Residue Replacements in a Two-Helix Minibinder Against GM21877

The target was GM21877 from Drosophila sechellia; the sequence used may represent one domain of the protein. The binder was a minibinder of 63 residues.

Target sequence: MFDTRITSVFDDTLYPKDLQKRAIVDQRLHYDSSALATTGRGLTAPLREGKTEIPKARFDALDEVYKTLDLFLESNDFLAGKYLTIADFHVIAVLSSTILLRDVDATMYPKLAGWIQRIRRLPYYEEANGSRMSQVANFIKSKKYTIV

Starting binder sequence: MIEKLKKSFREIVKVLLKYFSKSDDGDDVPFFFRIKFALELLKLYFKKALKEYKPLYKKEKKK

Co-folded model of the target and the binder:
């Protein structure tokens, strides 16, 4: 009983032991690494290479990822379901960078926009973020480019 | 008890690192920080779980 309570903080919320719930968390982690992170890199890699033009298609690809994330949240407060999981941690860590290049339009993606605010209100969000996003924001803002 | 919690934490860290490593070129300064952000969130939740366990463990031992 005593051990069960502490273990279930991690089993029931962050990385569930229920196989069906865990499979959804794993799928969301895979989607983030294979779609969101890759698409975001398609925007930042040209900037790192000193290019001043980024194709519109790269931004359209990111919008398609935002649409998919919004669909994941259609019936759920968190990306893998009812509860906060490590999928939310993984996605917000990547998404907090991509929104600096292409913000989430709350009229187009209302569930994703609401989720961002929900994650930002987590008790540890500001502590975990620290000065890291300011450094990322300054880097991105130092880049001048046009969308072609 | 505490060892089960530590084992769960280590498993979850491995899962997060696995998925960050699949698609992330971690040498880029702006995007390297996102891995650290996610791990810091997980670490803070783990520290909270340890703090909640210590009072309960002591209370259960007295019974």
């Amino acid at each position: 009983m005593f051990d069960t309570r502490i273990t279930s903080v991690f089993d029931d919320t962050l990385y569930p032991k229920d196989l069906q719930k865990r499979a959804i968390v794993d799928q969301r982690l895979h989607y983030d690494s294979s779609a969101l992170a890759t698409t975001g890199r398609g925007l930042t890699a040209p900037l790192r290479e000193g290019k001043t033009e980024i194709p519109k298609a790269r931004f359209d690809a990111l919008d398609e990822v935002y649409k998919t994330l919004d669909l994941f949240l259609e019936s759920n407060d968190f990306l893998a379901g009812k509860y906060l999981t490590i999928a939310d941690f993984h996605v917000i860590a990547v998404l907090s960078s991509t929104i600096l290049l292409r913000d989430v339009d709350a009229t187009m993606y209302p569930k994703l926009a609401g989720w961002i605010q929900r994650i930002r209100r987590l008790p540890y969000y500001e502590e975990a973020n620290g000065s890291r996003m300011s450094q990322v924001a300054n880097f991105i803002k130092s880049k001048k480019y046009t969308i072609v | 008890m505490i060892e089960k919690l530590k084992k769960s934490f280590r498993e979850i860290v491995k899962v997060l690192l696995k998925y960050f490593s699949k698609s992330d070129d971690g040498d880029d300064v702006p995007f390297f920080f996102r891995i650290k952000f996610a791990l810091e969130l997980l670490k803070l939740y783990f520290k909270k779980a340890l703090k909640e366990y210590k009072p309960l463990y002591k209370k259960e031992k007295k019974k």

No laboratory measurements entered this work: the structures and the binding effects were all computed predictions.

The modelled site on the target was largely helical. It was formed by the N-terminal segment around target Phe2, Ile6, Phe10 and Leu14, by Leu29 and His30, by the helix running from Ile86 to Ser97, and by the stretch from Tyr124 to Phe139. Much of this surface was nonpolar or aromatic, with target Arg41, Arg48 and Arg132 adding positive charge in places.

The starting binder met this surface with two helices joined by a loop. On helix 1, binder Leu5, Ile12, Val15 and Leu16 lay against target residues that included Phe10, Tyr15, Ile86 and His90. On helix 2, binder Phe33, Phe37, Leu41, Leu44 and Tyr45 covered target Phe89, Ala93, Tyr124, Ala128 and Arg132, among others. In the loop, binder Asp28 formed a salt bridge with target Arg48.

Each candidate below carried one replacement and was compared with the reference, meaning the best design found up to that point. A candidate became the new reference only if it was predicted to be better.

1. The first candidate carried Glu52→Val, late in binder helix 2. In the reference, Glu52 made no lasting contact with the target. The replacement was probably a neutral change in predicted binding, and the reference was kept. Val52 gained a nonpolar contact with target Ile6, while the backbone hydrogen bond from binder Ser23 to target Arg41 was lost. The small gain and the distant loss may have offset each other.

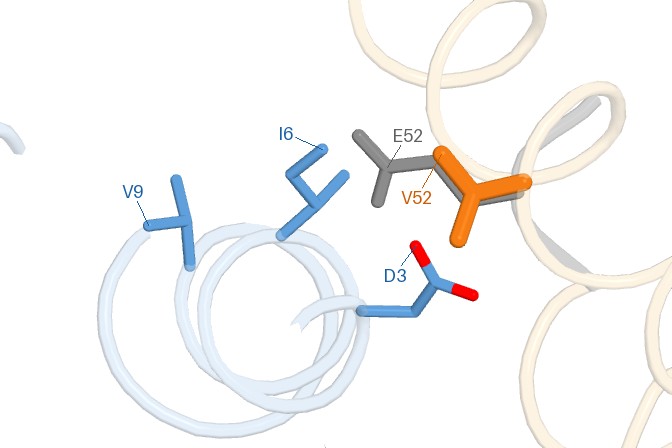
Close-up of Glu52→Val, with the old side chain in gray, the new one in orange, and target residues Asp3, Ile6 and Val9 in blue. Throughout, dashed lines are the polar contacts of just the one model drawn; the text goes by what most predictions agree on, which may be fewer bonds.

2. The second candidate carried Tyr19→Phe, near the end of binder helix 1. Tyr19 rested against target Leu29 and His30. The predicted effect was neutral for binding, and the reference stayed in place. Phe19 kept both neighbors and also reached target His90, and its backbone formed a hydrogen bond to target Ser33. The two side chains differ only by a hydroxyl group, so the aromatic ring was probably the part that mattered here.

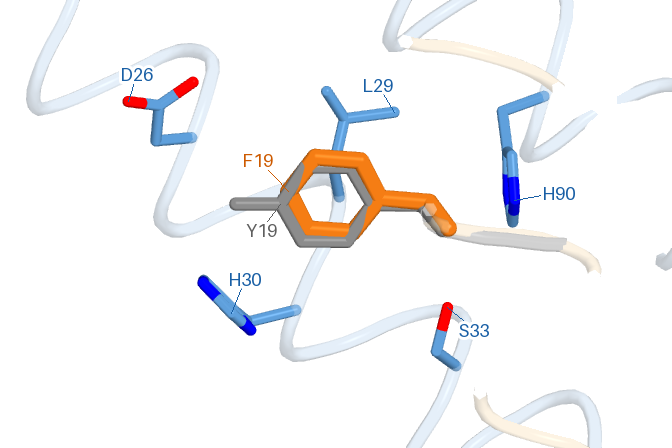
Close-up of Tyr19→Phe, with target residues Asp26, Leu29, His30, Ser33 and His90.

3. The third candidate carried Phe33→Tyr, near the start of binder helix 2. Phe33 lay against target Arg132, Gln135 and Val136. Swapping in tyrosine was predicted to leave the binder equally good, and the reference did not change. Tyr33 kept all three neighbors and added a hydrogen bond to target Gln135. The ring was preserved, and the extra polar contact apparently brought little further benefit.

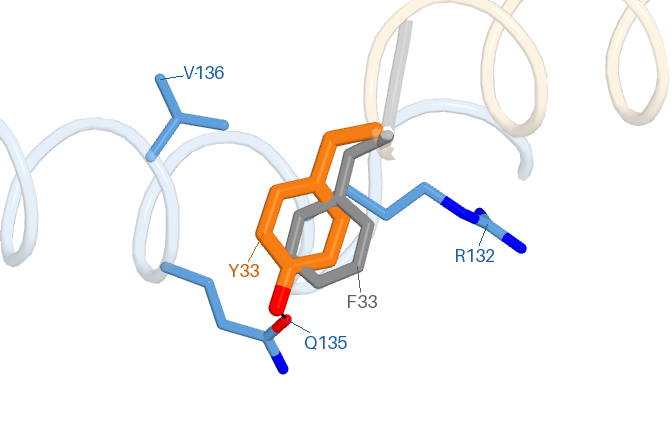
Close-up of Phe33→Tyr, with target residues Arg132, Gln135 and Val136.

4. The fourth candidate carried Leu41→Val, in the middle of binder helix 2. Leu41 sat against target Phe89, Tyr124 and Ala128. The replacement probably made a worse binder, by prediction, and it was not carried forward. Val41 still met Phe89 and Ala128 but no longer reached Tyr124; elsewhere, binder Phe20 gained contact with target Ala93. Valine is shorter than leucine, and the likely cost was lost nonpolar contact with Tyr124.

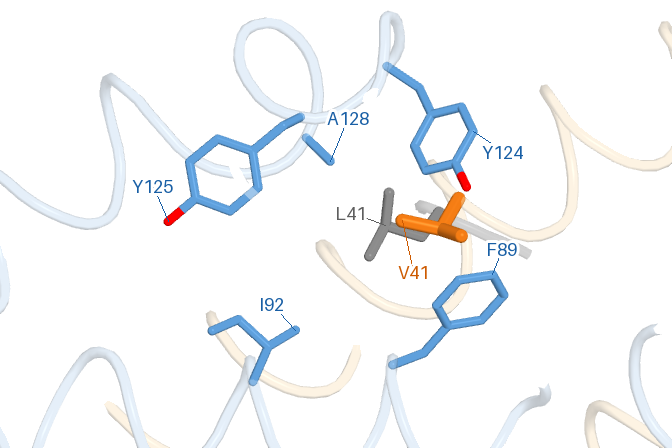
Close-up of Leu41→Val, with target residues Phe89, Ile92, Tyr124, Tyr125 and Ala128.

5. The fifth candidate carried Ala38→Phe, also on binder helix 2. Ala38 made only slight contact with target Phe89 and Ala93. The predicted effect was unfavorable for binding, and the reference was retained. Phe38 lay against target Ile86, Phe89 and His90, but the whole modelled pose moved. Binder Met1 gained contact with target Phe10, and binder Leu5 and Ala49 with target Val9. Binder Val15 lost Ile86, and Ser23 lost its contacts with target Ser33 and Arg41. A large ring in place of a small methyl group probably could not be accommodated without displacing the binder.

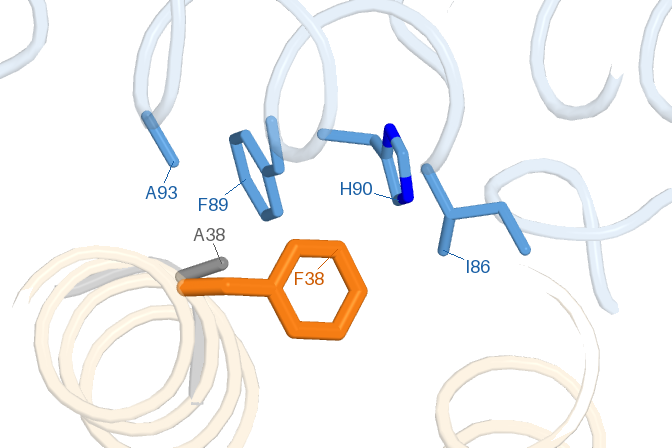
Close-up of Ala38→Phe, with target residues Ile86, Phe89, His90 and Ala93.

6. The sixth candidate returned to position 41 with Leu41→Lys. As before, the leucine of the reference covered target Phe89, Tyr124 and Ala128. Swapping in lysine was predicted to leave a far weaker binder of the target, and the reference was unchanged. The model did not place this complex reliably, so no new contacts could be read from it. A plausible reason is that a charged side chain was poorly suited to a largely nonpolar, aromatic surface.

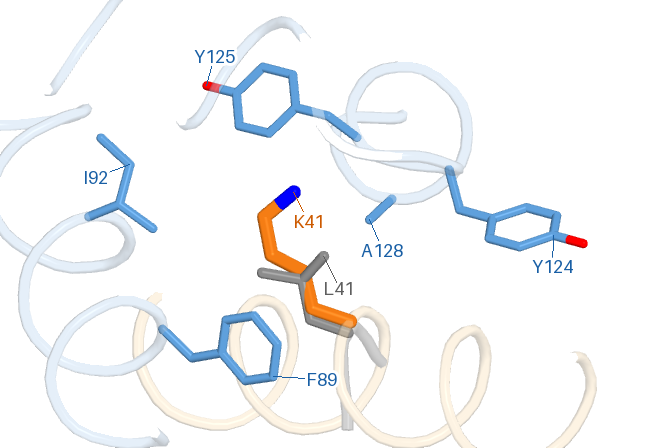
Close-up of Leu41→Lys, with target residues Phe89, Ile92, Tyr124, Tyr125 and Ala128.

7. The seventh candidate carried Tyr57→Val, toward the C-terminal end of binder helix 2. Tyr57 had no stable contact with the target. The replacement was probably neutral for predicted binding, and the reference remained as it was. Val57 touched target Phe2, and binder Leu41 gained contact with target Tyr125. Position 57 lay at the margin of the interface, where one small nonpolar contact apparently counted for little.

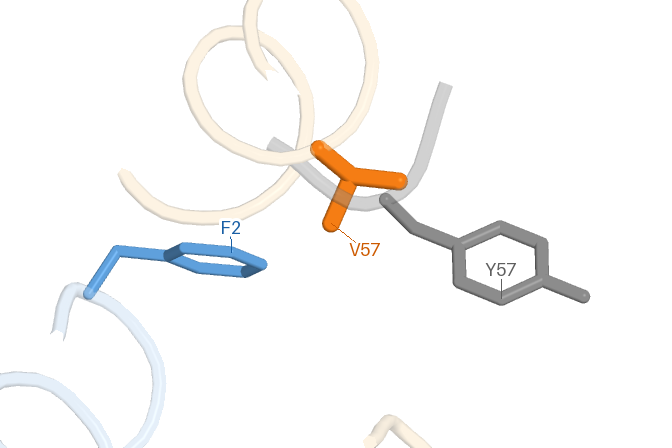
Close-up of Tyr57→Val, with target residue Phe2.

8. The eighth candidate carried Tyr45→His, on binder helix 2. Tyr45 lay against target Leu84, Phe89 and Tyr124. The predicted effect was favorable for binding, and this candidate became the new reference. His45 kept Phe89 and Tyr124, exchanged Leu84 for Leu14, and formed a hydrogen bond to Tyr124. Around it, binder Met1 gained target Phe10, Phe37 gained Met133 and Leu41 gained Tyr125, while binder Phe46 lost Phe10. Histidine is smaller than tyrosine but still aromatic and polar, which may have let it combine ring contact with the new hydrogen bond.

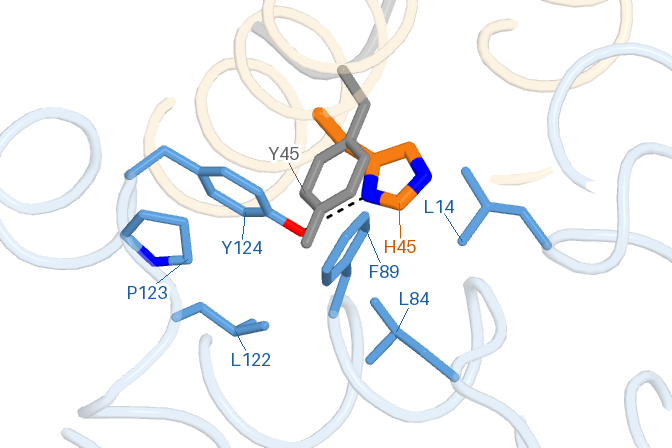
Close-up of Tyr45→His, with target residues Leu14, Leu84, Phe89, Leu122, Pro123 and Tyr124.

9. The ninth candidate, built on the reference with His45, carried Ala38→Ile. Ala38 again made only slight contact with target Phe89 and Ala93. Swapping in isoleucine was predicted to leave a weaker binder, and the reference with His45 was kept. Ile38 lay against target His90 and Ala93, and binder Phe46 regained Phe10. However, the salt bridge between binder Asp25 and target Arg41 disappeared, as did the contact between binder Lys36 and target Arg132. As with phenylalanine at this position, the added bulk probably cost more than its own contacts returned.

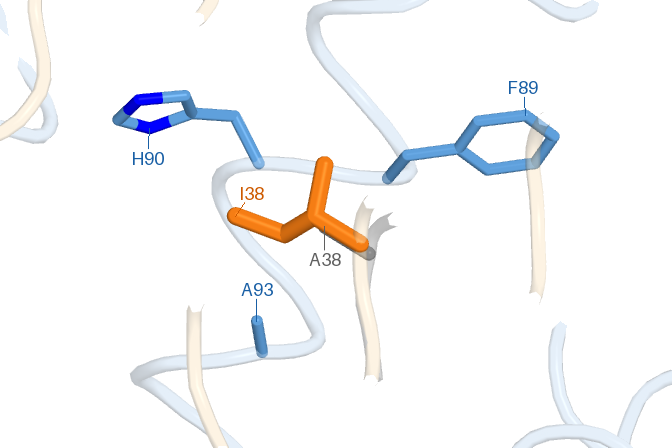
Close-up of Ala38→Ile, with target residues Phe89, His90 and Ala93.

10. The tenth candidate carried Ile12→Ala, on binder helix 1. Ile12 lay against target Tyr15 and Ile86. The replacement was probably a neutral change in predicted binding, and the reference stayed the same. Ala12 kept only a faint contact with Ile86. Binder Glu11 moved onto target Tyr15 and formed a salt bridge with target Arg22, while binder Met1 lost Phe10 and Phe46 lost Leu14. The new contacts of Glu11 may have made up for the smaller nonpolar side chain.

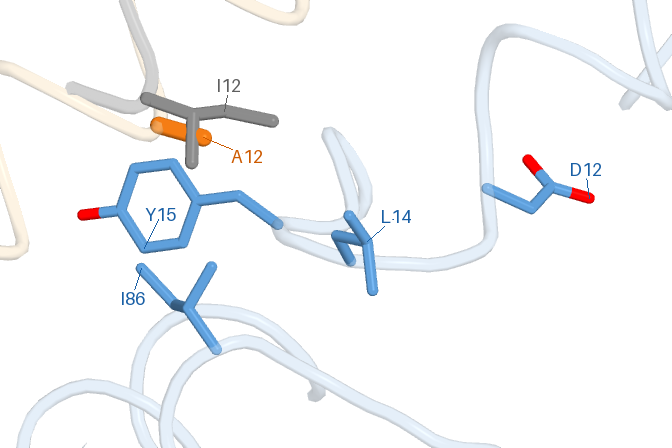
Close-up of Ile12→Ala, with target residues Asp12, Leu14, Tyr15 and Ile86.

11. The eleventh candidate carried Lys4→Pro, near the start of binder helix 1. Lys4 rested against target Phe10. The predicted effect was neutral for binding, and the reference was not replaced. Pro4 made no lasting contact with the target. Proline often disrupts helices, but it is better tolerated near their beginnings, which may be why no penalty was predicted.

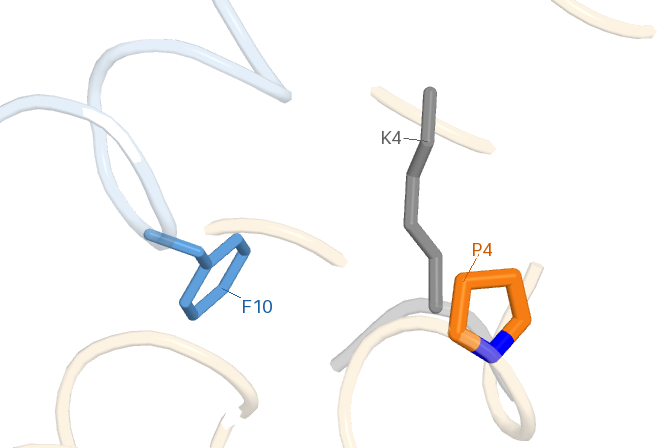
Close-up of Lys4→Pro, with target residue Phe10.

12. The twelfth candidate carried Leu44→Thr, on binder helix 2. Leu44 covered target Tyr124, Glu127 and Ala128. Swapping in threonine was predicted to leave a far weaker binder, and the reference was retained. Thr44 still touched Tyr124 and Glu127 but lost Ala128, and binder Pro30 lost target Val136. Threonine is smaller and more polar than leucine, so reduced nonpolar contact probably contributed, although the listed losses look modest beside the size of the predicted drop.

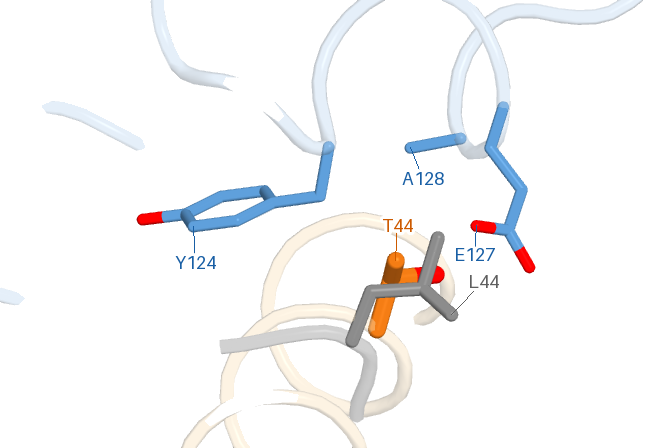
Close-up of Leu44→Thr, with target residues Tyr124, Glu127 and Ala128.

13. The thirteenth candidate carried Arg34→Glu, near the start of binder helix 2. Arg34 lay along target Ala93 and Val94, and in the starting model it had been close to target Arg41, which has the same charge. The replacement probably made a better binder, by prediction, and the candidate became the new reference, carrying both His45 and Glu34. Glu34 kept Ala93 and Val94, and it added contact and a hydrogen bond with target Ser97. Binder Pro30 gained target Thr44 and Phe46 gained Phe10, whereas Met1 lost Phe10 and Asp25 lost its salt bridge with Arg41. Reversing the charge probably removed a repulsion from the positively charged arginine nearby.

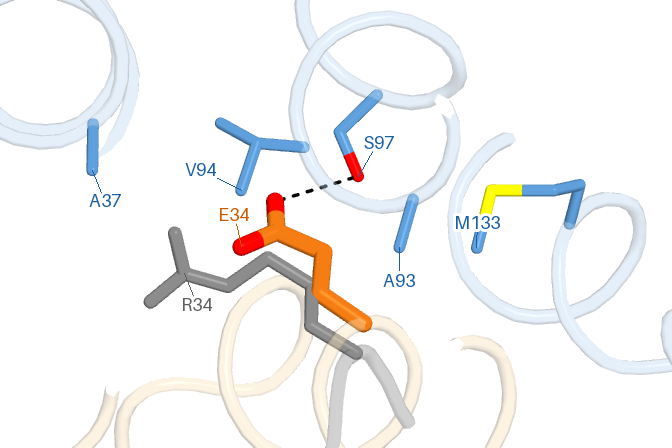
Close-up of Arg34→Glu, with target residues Ala37, Ala93, Val94, Ser97 and Met133.

14. The fourteenth candidate, built on the reference with His45 and Glu34, carried Leu56→Phe, late in binder helix 2. Leu56 had no stable contact with the target in this reference. The predicted effect was neutral for binding, and the reference was kept. Phe56 made no stable contact either, though binder Asp25 gained contact with target Arg48. A larger nonpolar side chain probably had little to act on at this position.

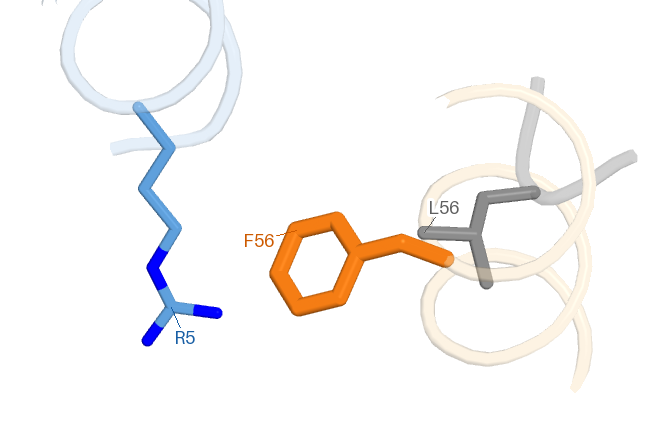
Close-up of Leu56→Phe, with target residue Arg5.

15. The fifteenth candidate carried Ser8→Asp, on binder helix 1. Ser8 formed a hydrogen bond to target Asp11. Swapping in aspartate was predicted to leave an equally good binder, and the reference did not change. Asp8 lost that hydrogen bond and only grazed target Phe10 and Lys17. An acid beside target Asp11 might have been expected to carry a cost, and the contacts do not settle why none was predicted.

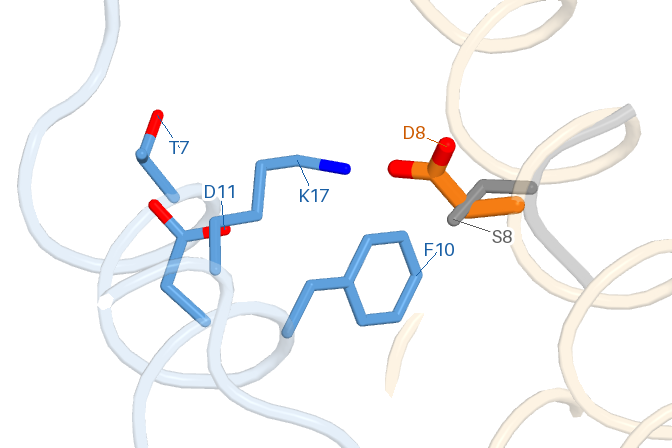
Close-up of Ser8→Asp, with target residues Thr7, Phe10, Asp11 and Lys17.

16. The sixteenth candidate returned to position 52 with Glu52→Gln. Glu52 still had no lasting contact with the target. The replacement was probably neutral for predicted binding, and the reference stood. Gln52 made no lasting contact either. Together with the earlier valine, this suggests that position 52 had little influence on the interface.

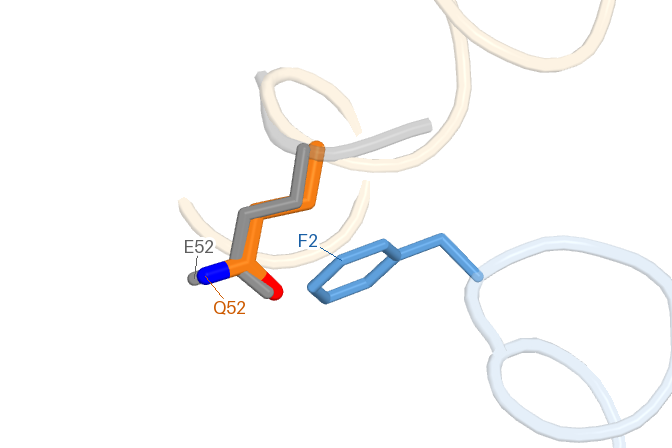
Close-up of Glu52→Gln, with target residue Phe2.

The overall best design was therefore the reference established by the thirteenth candidate. It differed from the starting binder by Tyr45→His and Arg34→Glu and was predicted to be a far stronger binder than the start.

Final binder sequence: MIEKLKKSFREIVKVLLKYFSKSDDGDDVPFFFEIKFALELLKLHFKKALKEYKPLYKKEKKK

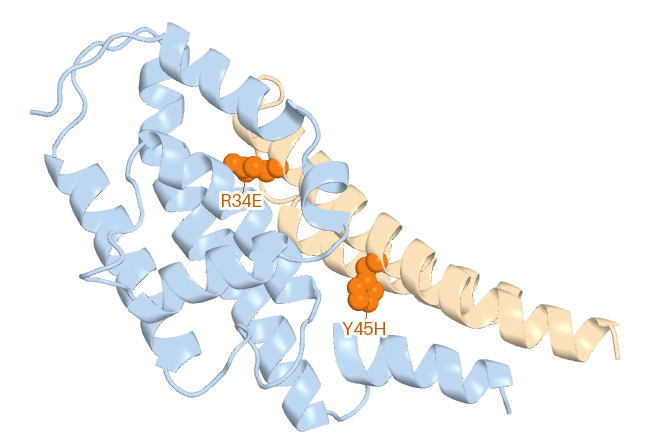
The whole final complex, with the target in pale blue, the binder in pale orange, and the side chains that differ from the start shown as orange spheres.

What this target wants from a binder

The predictions favored a nonpolar core on binder helix 2. Position 41 called for leucine, facing target Phe89, Tyr124 and Ala128: valine was predicted to be worse and lysine far worse. Position 44 also favored leucine, since threonine brought a large predicted loss. Position 38 favored a small residue; both phenylalanine and isoleucine made contacts of their own, yet both were predicted to weaken binding.

Polar groups helped where they had a partner and left the surrounding contacts in place. Histidine at position 45 kept its aromatic contacts and gained a hydrogen bond to target Tyr124. Glutamate at position 34 suited a site near target Arg41 and Ser97. Each was tested alone against its reference, so each predicted gain belongs to that replacement, though neighboring contacts shifted as well. The loop acids Asp25 and Asp28 formed salt bridges with target arginines in the final model, but they were never varied, so their importance remains an inference.

Other positions were more forgiving. Position 33 accepted phenylalanine or tyrosine, and so did position 19, which suggests that an aromatic ring was sufficient at both. Alanine was tolerated at position 12 despite reduced contact. Positions 4, 8, 52, 56 and 57 showed no clear predicted effect from the replacements tried.

For a new design against this site, the predictions favor keeping leucines at the center of helix 2, a small residue at position 38, and an acid near target Arg41. They advise against placing a charge at position 41, shortening the central leucines, or adding bulk at position 38. New contacts alone were not a reliable guide, because several candidates gained them without any predicted improvement.